Mutating an antibody Fv against a bacterial S4 domain protein

Target, S4 domain protein: MRLDKFLKLYRIIKRRTLAQQACDDGFVLVNGRPAKSGKELSQNDEVTVNFTQAGNRVRVKILRLRDGNVVSPEDISVTEEKLQ

Starting Fv, with heavy and light chains each numbered sequentially: VH: QVQLVQSGAEVKKPGSSVKVSCKASGGTSIILSLSWVRQAPGQGLEWMGWIDRLQDKTNYAQKFQGRVIITADESSNTAYMELNSLKSEDTAVYYCAKPRRPKSGEEGYHYLDGLEIWGQGTMVTVSS VL: DIVLTQTPLSLPVSLGDQASISCRSSQSLLGSDGNTYLHWYLQKPGQSPKLLIYKVSNRASGVPDRFSGSGSGTDFTLKISRVEAEDLGVYFCSQGLIRGRPTFGAGTKLELK

This is the structural model for those sequences.
Amino acid sequence: MRLDKFLKLYRIIKRRTLAQQACDDGFVLVNGRPAKSGKELSQNDEVTVNFTQAGNRVRVKILRLRDGNVVSPEDISVTEEKLQ
Amino acid sequence: QVQLVQSGAEVKKPGSSVKVSCKASGGTSIILSLSWVRQAPGQGLEWMGWIDRLQDKTNYAQKFQGRVIITADESSNTAYMELNSLKSEDTAVYYCAKPRRPKSGEEGYHYLDGLEIWGQGTMVTVSS
Amino acid sequence: DIVLTQTPLSLPVSLGDQASISCRSSQSLLGSDGNTYLHWYLQKPGQSPKLLIYKVSNRASGVPDRFSGSGSGTDFTLKISRVEAEDLGVYFCSQGLIRGRPTFGAGTKLELK
């Protein structure tokens, strides 16, 4: 599953075009490294989104990847950290 | 690179409203974050608020809370600042400004960075 | 809100002089990431502000190396090693802490004697 599609489907970033721009601007990391919007994700990858204006970081652990566009909250583990 | 082009000057009466537009073009054209800053004649810079498109949040300076509305339209890549209940002391140049983009390999998750791209400014004059 | 106090408010110079502008904040600008979020802008007459220095000491794109920034904690300085006519205008410091509101200093007008 592409990184930008993942961010939209799991509602981490509301629109795919915004997710693509966030990747291009360096706000999205995969396993600790900045990643392009088209990066293919795997089970056990960790996706980090830095919401710099809002001052928080969201870490998403991928527990299960599904086929197609139907997703479940149990597919991922989400933690949030305030940046100050 | 990215350019911010603002709407033209406006003359308003006290008690009315103004809506200033800020359109982004060139480079990576989608606005993720944007600030509005004003400058009264002969005065310093005053931050009014920002919009964050990633989390759908706005934040307004206390002075403008309840009078300012900042919005954005993704399809036109245009942000708007609306200031209501205008007073003569709202006479100022209004700027939109975008924070710098992190360089390759730099993480972009910390504190509001410097405002790198500025619109040309929009003069709003409030007089009877 | 974080108050930024600039000194001096007016700085008369001759071309070729060294100039130094101070900015003091009411509290530390050191972020949890180890960066210090203090920026400098130049506004030339009739123009929009332009980012000059970000995060204390980093020159923005196209800024000549005669400009340098320094400082830590609450005390910061902008220096111009040799003032040129294009450097005249008003200099603002600013801070960008996310939980607070961005604030600006009152400005320092760099002008000819």

All structures here are models, and the effects on binding are estimates that no experiment has tested.

The first candidate carries heavy p.Ser33Phe, which is predicted to be beneficial. The serine in CDR-H1 rests against target Gln53 alone, whereas phenylalanine keeps that contact and also reaches target Phe27. The larger ring probably helps by covering nonpolar surface that a serine is too short to reach. This design becomes the baseline.

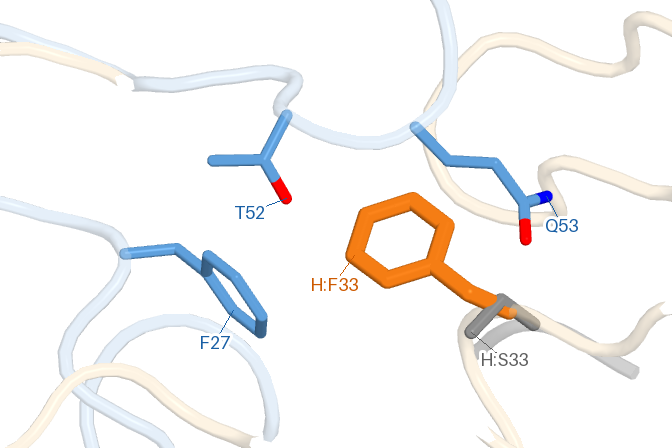
Heavy p.Ser33Phe beside target Phe27, Thr52 and Gln53, with the old side chain in gray, the new one in orange and target residues in blue. These views use one predicted model apiece and draw its polar contacts as dashes; the description keeps to bonds found in a majority of the models.

Heavy p.Ile30Leu together with heavy p.Gln55Leu is predicted to be strongly deleterious. In the baseline, Ile30 of CDR-H1 lies against target Thr17 and Gln21, and its backbone hydrogen bonds to Gln21. Gln55 of CDR-H2 sits on target Phe51 and hydrogen bonds to target Asn56. Leucine branches differently from isoleucine, and it cannot replace the hydrogen bond of a glutamine side chain. The model finds no reliable placement for the mutant, so there are no new contacts to inspect, and neither mutation is kept.

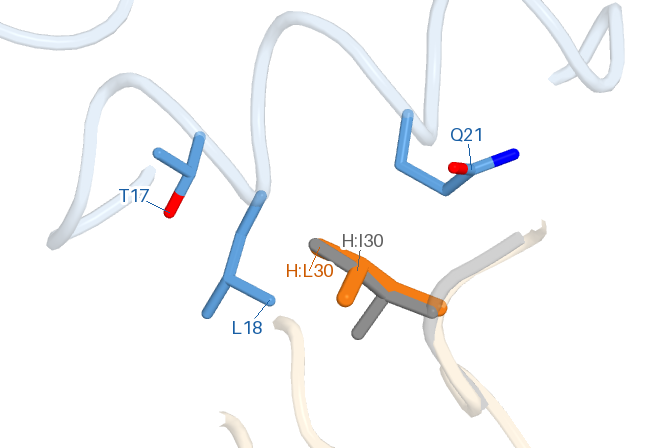
Heavy p.Ile30Leu, with target Thr17, Leu18 and Gln21.

With heavy p.Phe33Ser and heavy p.Leu112Lys, predicted binding is essentially unchanged. The restored serine gives up the ring's packing on target Phe27 and Gln53 but hydrogen bonds to Gln53. In CDR-H3, Leu112 also leans on target Gln53, while the lysine finds no lasting partner. Other contacts rearrange, with heavy Leu54 now reaching target Phe27 and heavy Pro102 leaving it. Since phenylalanine beat serine on its own, the lysine or this rearrangement may be making up for its loss. The baseline keeps Phe33 and Leu112.

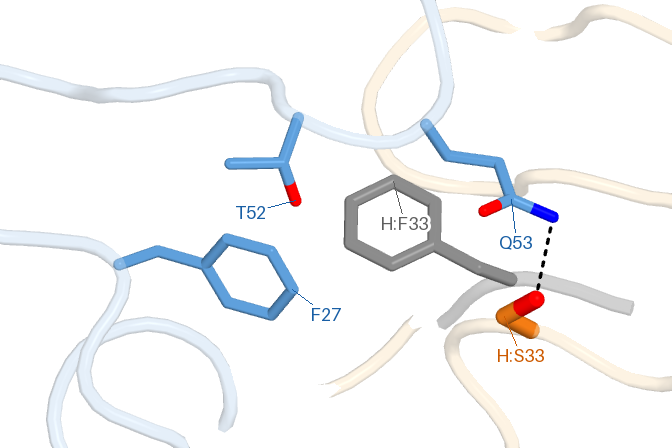
Heavy p.Phe33Ser, with target Phe27, Thr52 and Gln53.

Light p.Leu97Gly makes a much poorer predicted binder. This CDR-L3 leucine only grazes target Gln84, so losing that touch hardly accounts for the result. However, the whole pose shifts. Heavy Tyr111 loses its packing and hydrogen bond with target Gln84 and moves to target Thr52, and the backbone of heavy Ile51 loses its hydrogen bond to target Gln53. Glycine removes bulk and adds flexibility, so a reasonable inference is that the leucine supports the surrounding loops. Leu97 stays.

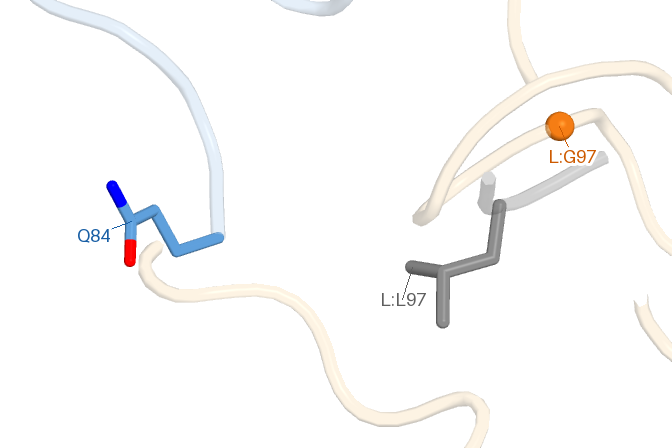
Light p.Leu97Gly, with target Gln84.

Next is heavy p.Tyr111His, and predicted binding is reduced. The CDR-H3 tyrosine lies on Leu83 and Gln84 at the target's C-terminus and hydrogen bonds to the Gln84 backbone. Histidine makes none of these contacts and merely brushes target Thr52. In this baseline the tyrosine seems to hold the end of the target chain, which the shorter ring may be unable to reach. The mutation is dropped.

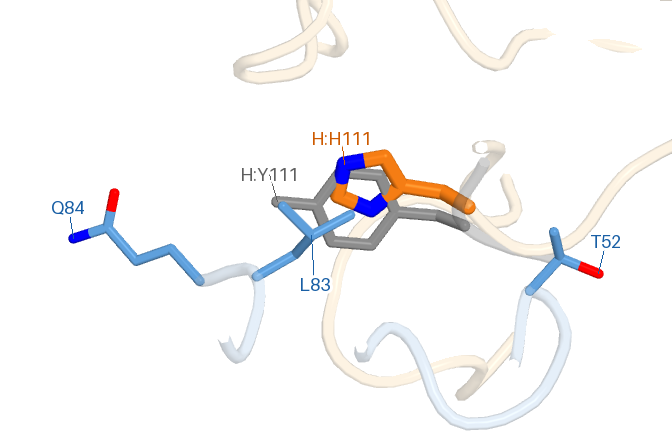
Heavy p.Tyr111His, with target Thr52, Leu83 and Gln84.

The combination of heavy p.Leu34Val and heavy p.Leu112Ile is predicted to be damaging. Locally, little changes: valine loses the faint touch that CDR-H1 Leu34 has with target Gln53, and Ile112 sits on Gln53 as the leucine does. Further away, heavy Trp50 comes off target Ala54, and the hydrogen bonds from heavy Ile51 to target Gln53 and from heavy Gln55 to target Asn56 disappear. Either beta-branched side chain might be nudging CDR-H2 out of position, but the pair cannot tell us which. Both leucines remain.

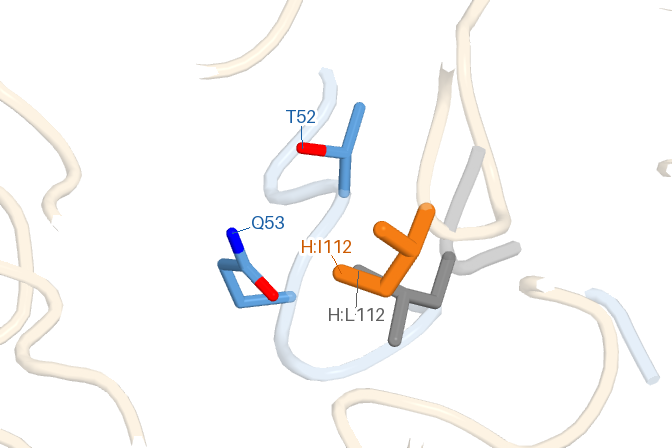
Heavy p.Leu112Ile, with target Thr52 and Gln53.

A candidate with heavy p.Trp50Tyr and heavy p.Gln55Leu is far less likely to bind, by the model. Both sites are in CDR-H2, where Trp50 covers target Gln53 and Ala54, and Gln55 meets target Phe51 and Asn56. The mutations shrink one ring and remove a polar amide along the same stretch of target, and no dependable pose emerges. Leu55 has now appeared in two such pairs, which makes it suspect without isolating it. The baseline stands.

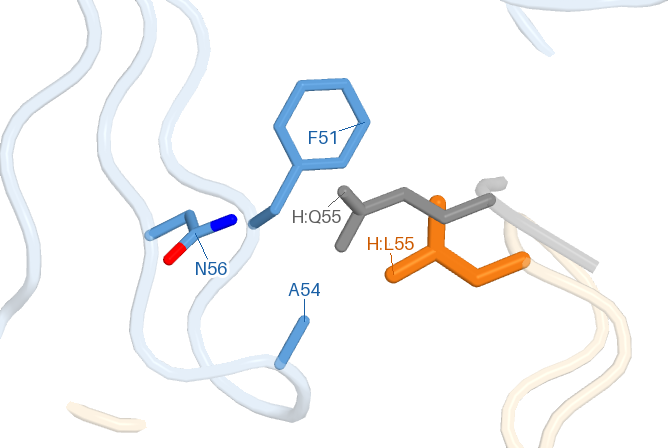
Heavy p.Gln55Leu, with target Phe51, Ala54 and Asn56.

Heavy p.Trp50Phe on its own is predicted to be deleterious. Phenylalanine still contacts target Gln53 and Ala54, just as tryptophan does. The losses fall elsewhere: heavy Ile51 no longer hydrogen bonds to target Gln53, and heavy Tyr111 lets go of target Leu83 and the Gln84 backbone. The broad indole may set the target's position in a way that a single ring cannot, so Trp50 is retained.

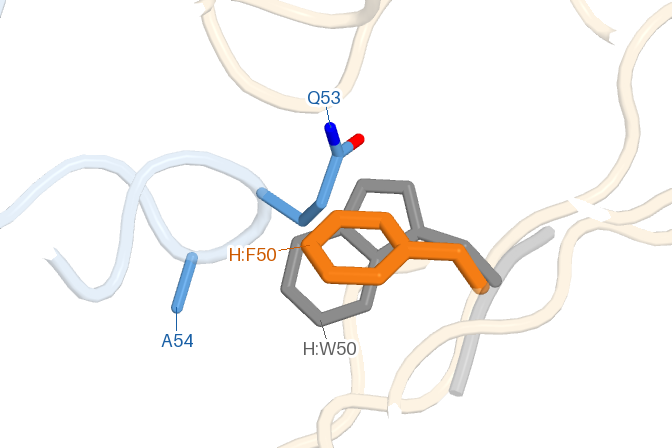
Heavy p.Trp50Phe, with target Gln53 and Ala54.

When heavy p.Ile30Val is paired with heavy p.Trp50Tyr, predicted binding is sharply reduced. Valine offers one carbon less than the isoleucine that meets target Thr17 and Gln21, and tyrosine offers a smaller face than tryptophan to target Gln53 and Ala54. The model cannot settle on a binding mode. The result agrees with a preference for tryptophan at heavy position 50, although the valine could contribute too. Neither mutation goes forward.

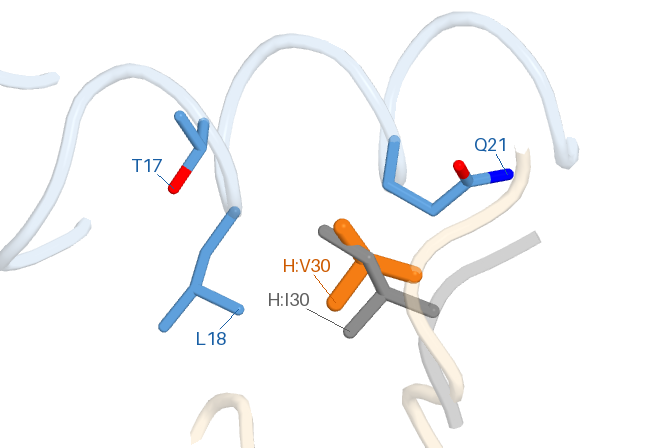
Heavy p.Ile30Val, with target Thr17, Leu18 and Gln21.

Heavy p.Leu32Asp gives a better predicted binder. The CDR-H1 leucine is nestled against target Gln21, Ala22 and Phe27. Aspartate trades that packing for a hydrogen bond to Gln21, even though it puts a negative charge near target Asp25. Its neighbors resettle: heavy Ile30 moves from target Thr17 and Gln21 onto Leu18, heavy Phe33 leaves target Phe27 and gains Ala54, and heavy Pro99 reaches target Gln53. The hydrogen bond and new seating apparently outweigh the lost packing and any repulsion. Asp32 joins Phe33 in the baseline.

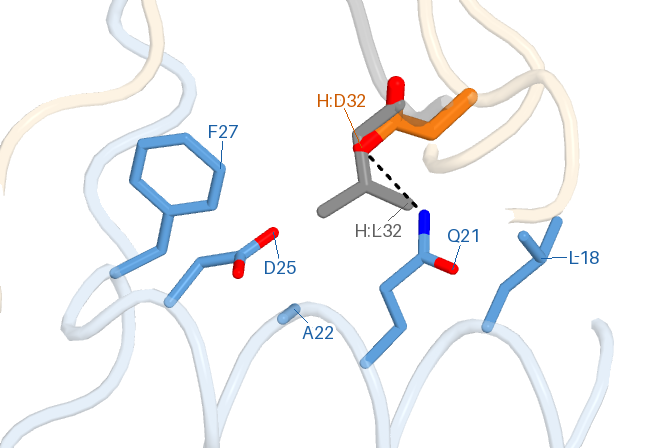
Heavy p.Leu32Asp, with target Leu18, Gln21, Ala22, Asp25 and Phe27.

Heavy p.Glu107Gln combined with light p.Leu97Gly is predicted to be highly damaging. Heavy position 107, in CDR-H3, has no persistent target contact as either residue. Light Leu97 now rests properly on target Gln84, and glycine keeps only a trace of that contact. Heavy Phe33, Pro99 and Pro102 also lose their contacts with target Ala54, Gln53 and Phe27, respectively. The glycine is the likelier cause, given its large predicted cost when tried alone. The baseline does not change.

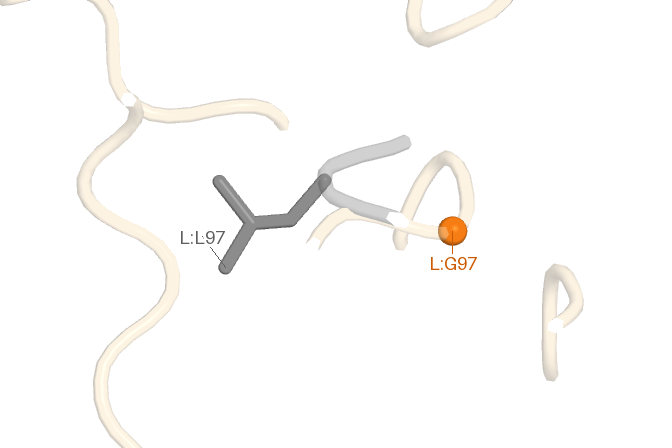
Light p.Leu97Gly, with the old binder laid onto the new pose and no target residue near enough to draw.

Heavy p.Glu107Gln with heavy p.Leu112Ala is predicted to be advantageous. Where the glutamate has no regular partner, glutamine now lies against target Pro34. Position 112 stays marginal, with leucine skimming target Thr52 and alanine skimming Gln53. A neutral amide may settle against proline more easily than a carboxylate, and a smaller residue at 112 may give CDR-H3 room to adjust. The credit belongs to the pair, and both enter the baseline.

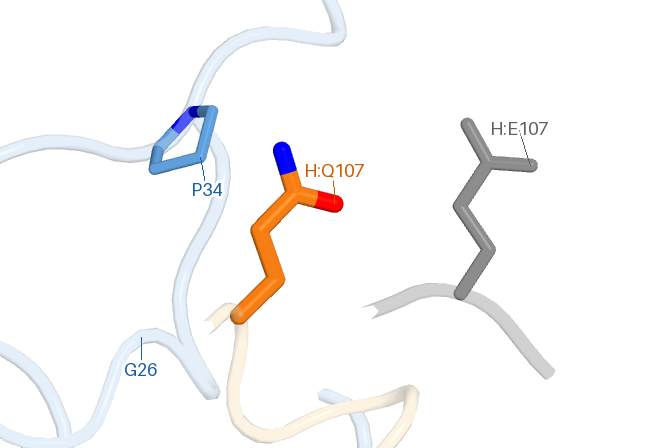
Heavy p.Glu107Gln, with target Gly26 and Pro34 and the old binder laid onto the new pose.

Heavy p.Asp56Asn leaves the Fv much less likely to bind, by the model. Both side chains lie against target Lys14 from CDR-H2, and the mutant even adds contacts from heavy Tyr109 to target Arg57 and from heavy Tyr111 to target Thr52. Packing therefore does not explain the drop, but charge may. Asparagine is about the same size but neutral, and target Lys14 and Arg15 form a positive patch. Asp56 makes a salt bridge with Lys14 in the starting design, and attraction could persist without that close pairing. The aspartate stays.

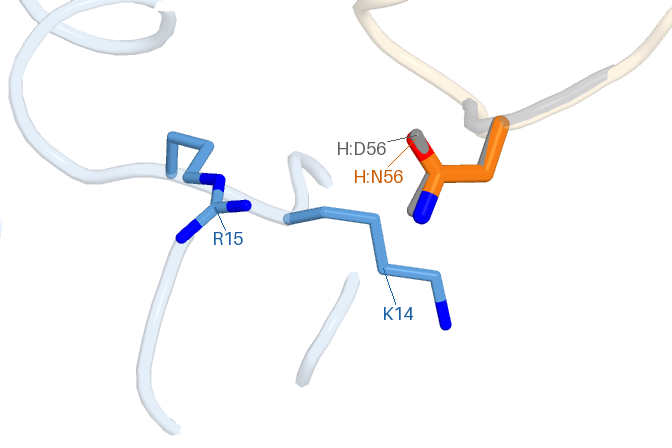
Heavy p.Asp56Asn, with target Lys14 and Arg15.

With heavy p.Tyr111Leu and heavy p.Asp113Asn, both in CDR-H3, predicted binding is improved. By this point Tyr111 has lost its hold on the target, and leucine makes no consistent contact either, so the setting differs from the one in which histidine was tried. Position 113 only just reaches target Gln53 as either residue, and heavy Pro102 comes away from target Phe27. These contacts do not explain the gain, which might come from the loop's shape or charge. Both mutations are carried into the baseline.

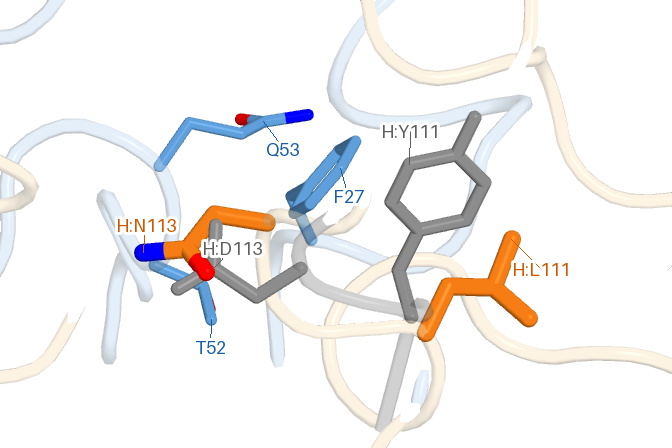
Heavy p.Tyr111Leu and p.Asp113Asn, with target Phe27, Thr52 and Gln53.

Heavy p.Tyr109Arg plus light p.Ile98Val is predicted to be tolerated, with no clear gain or loss. The CDR-H3 tyrosine spreads across target Leu29, Pro34 and Asn50, whereas arginine makes no stable contact. In CDR-L3, valine swaps the packing of Ile98 on target Gln84 for glancing contacts with Leu83 and Gln84. A backbone hydrogen bond between heavy Gly108 and target Asp25 also goes. It is unclear why so much lost contact costs so little, but these interactions may be dispensable. The baseline is left as it is.

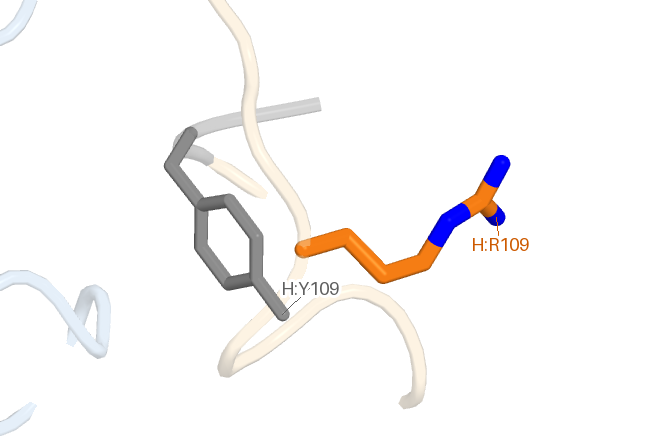
Heavy p.Tyr109Arg, with the old binder laid onto the new pose and no target residue within drawing range.

Heavy p.Ser29Trp with light p.Tyr37Trp is predicted to be neutral. In CDR-H1, tryptophan turns the serine's slight touch on target Gln21 into real packing, while light position 37 in CDR-L1 stays clear of the target with either ring. Meanwhile heavy Arg101 loses target Gln21 and heavy Leu54 loses target Ile13. The added bulk seems to exchange one contact for others, and neither mutation is adopted.

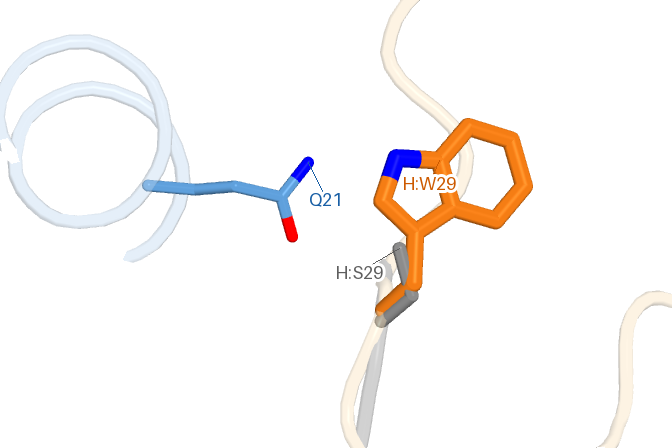
Heavy p.Ser29Trp, with target Gln21.

The best design overall carries heavy p.Leu32Asp, p.Ser33Phe, p.Glu107Gln, p.Tyr111Leu, p.Leu112Ala and p.Asp113Asn, with the light chain unaltered. It is a far better predicted binder than the starting Fv, and its interface is modeled with confidence.

Final Fv: VH: QVQLVQSGAEVKKPGSSVKVSCKASGGTSIIDFLSWVRQAPGQGLEWMGWIDRLQDKTNYAQKFQGRVIITADESSNTAYMELNSLKSEDTAVYYCAKPRRPKSGEQGYHLANGLEIWGQGTMVTVSS VL: DIVLTQTPLSLPVSLGDQASISCRSSQSLLGSDGNTYLHWYLQKPGQSPKLLIYKVSNRASGVPDRFSGSGSGTDFTLKISRVEAEDLGVYFCSQGLIRGRPTFGAGTKLELK

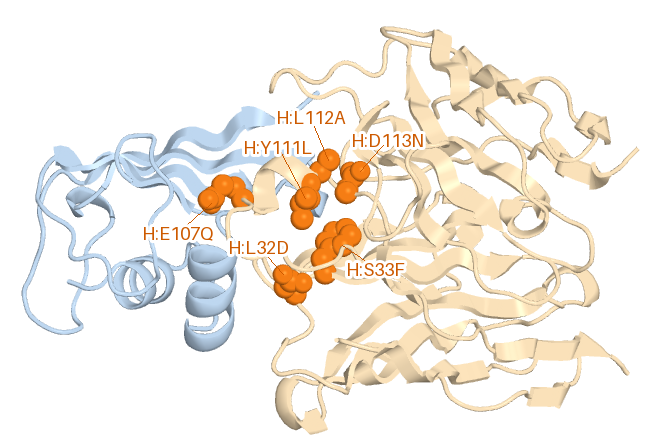
The whole final complex, with the target in pale blue, the binder in pale orange and side chains that differ from the start as orange spheres.

For this target, the predictions favor large aromatics at heavy 33 and 50, phenylalanine and tryptophan, against target Gln53 and Ala54, although serine at 33 is tolerated alongside heavy Lys112. They favor aspartate at heavy 32, hydrogen bonding to target Gln21, and a negative charge at heavy 56 beside target Lys14. The final model also has salt bridges from heavy Glu74 to target Arg15, heavy Arg101 to target Asp25 and heavy Lys57 to target Glu80, while heavy Leu54 covers target Ile13, Leu18 and Phe51. None of those four positions was mutated, so their importance is inferred from structure alone.

In CDR-H3, the predictions favor Gln107 with Ala112 and Leu111 with Asn113, each as a pair. They argue against glycine at light 97, a smaller ring at heavy 50, removing the charge at heavy 56, combining heavy Val34 with Ile112, and histidine at heavy 111 while the tyrosine there holds the target's C-terminus. Heavy Ile30 on target Leu18 and heavy Gln55 on target Phe51 and Asn56 also look best left alone, though they were only ever changed alongside another mutation.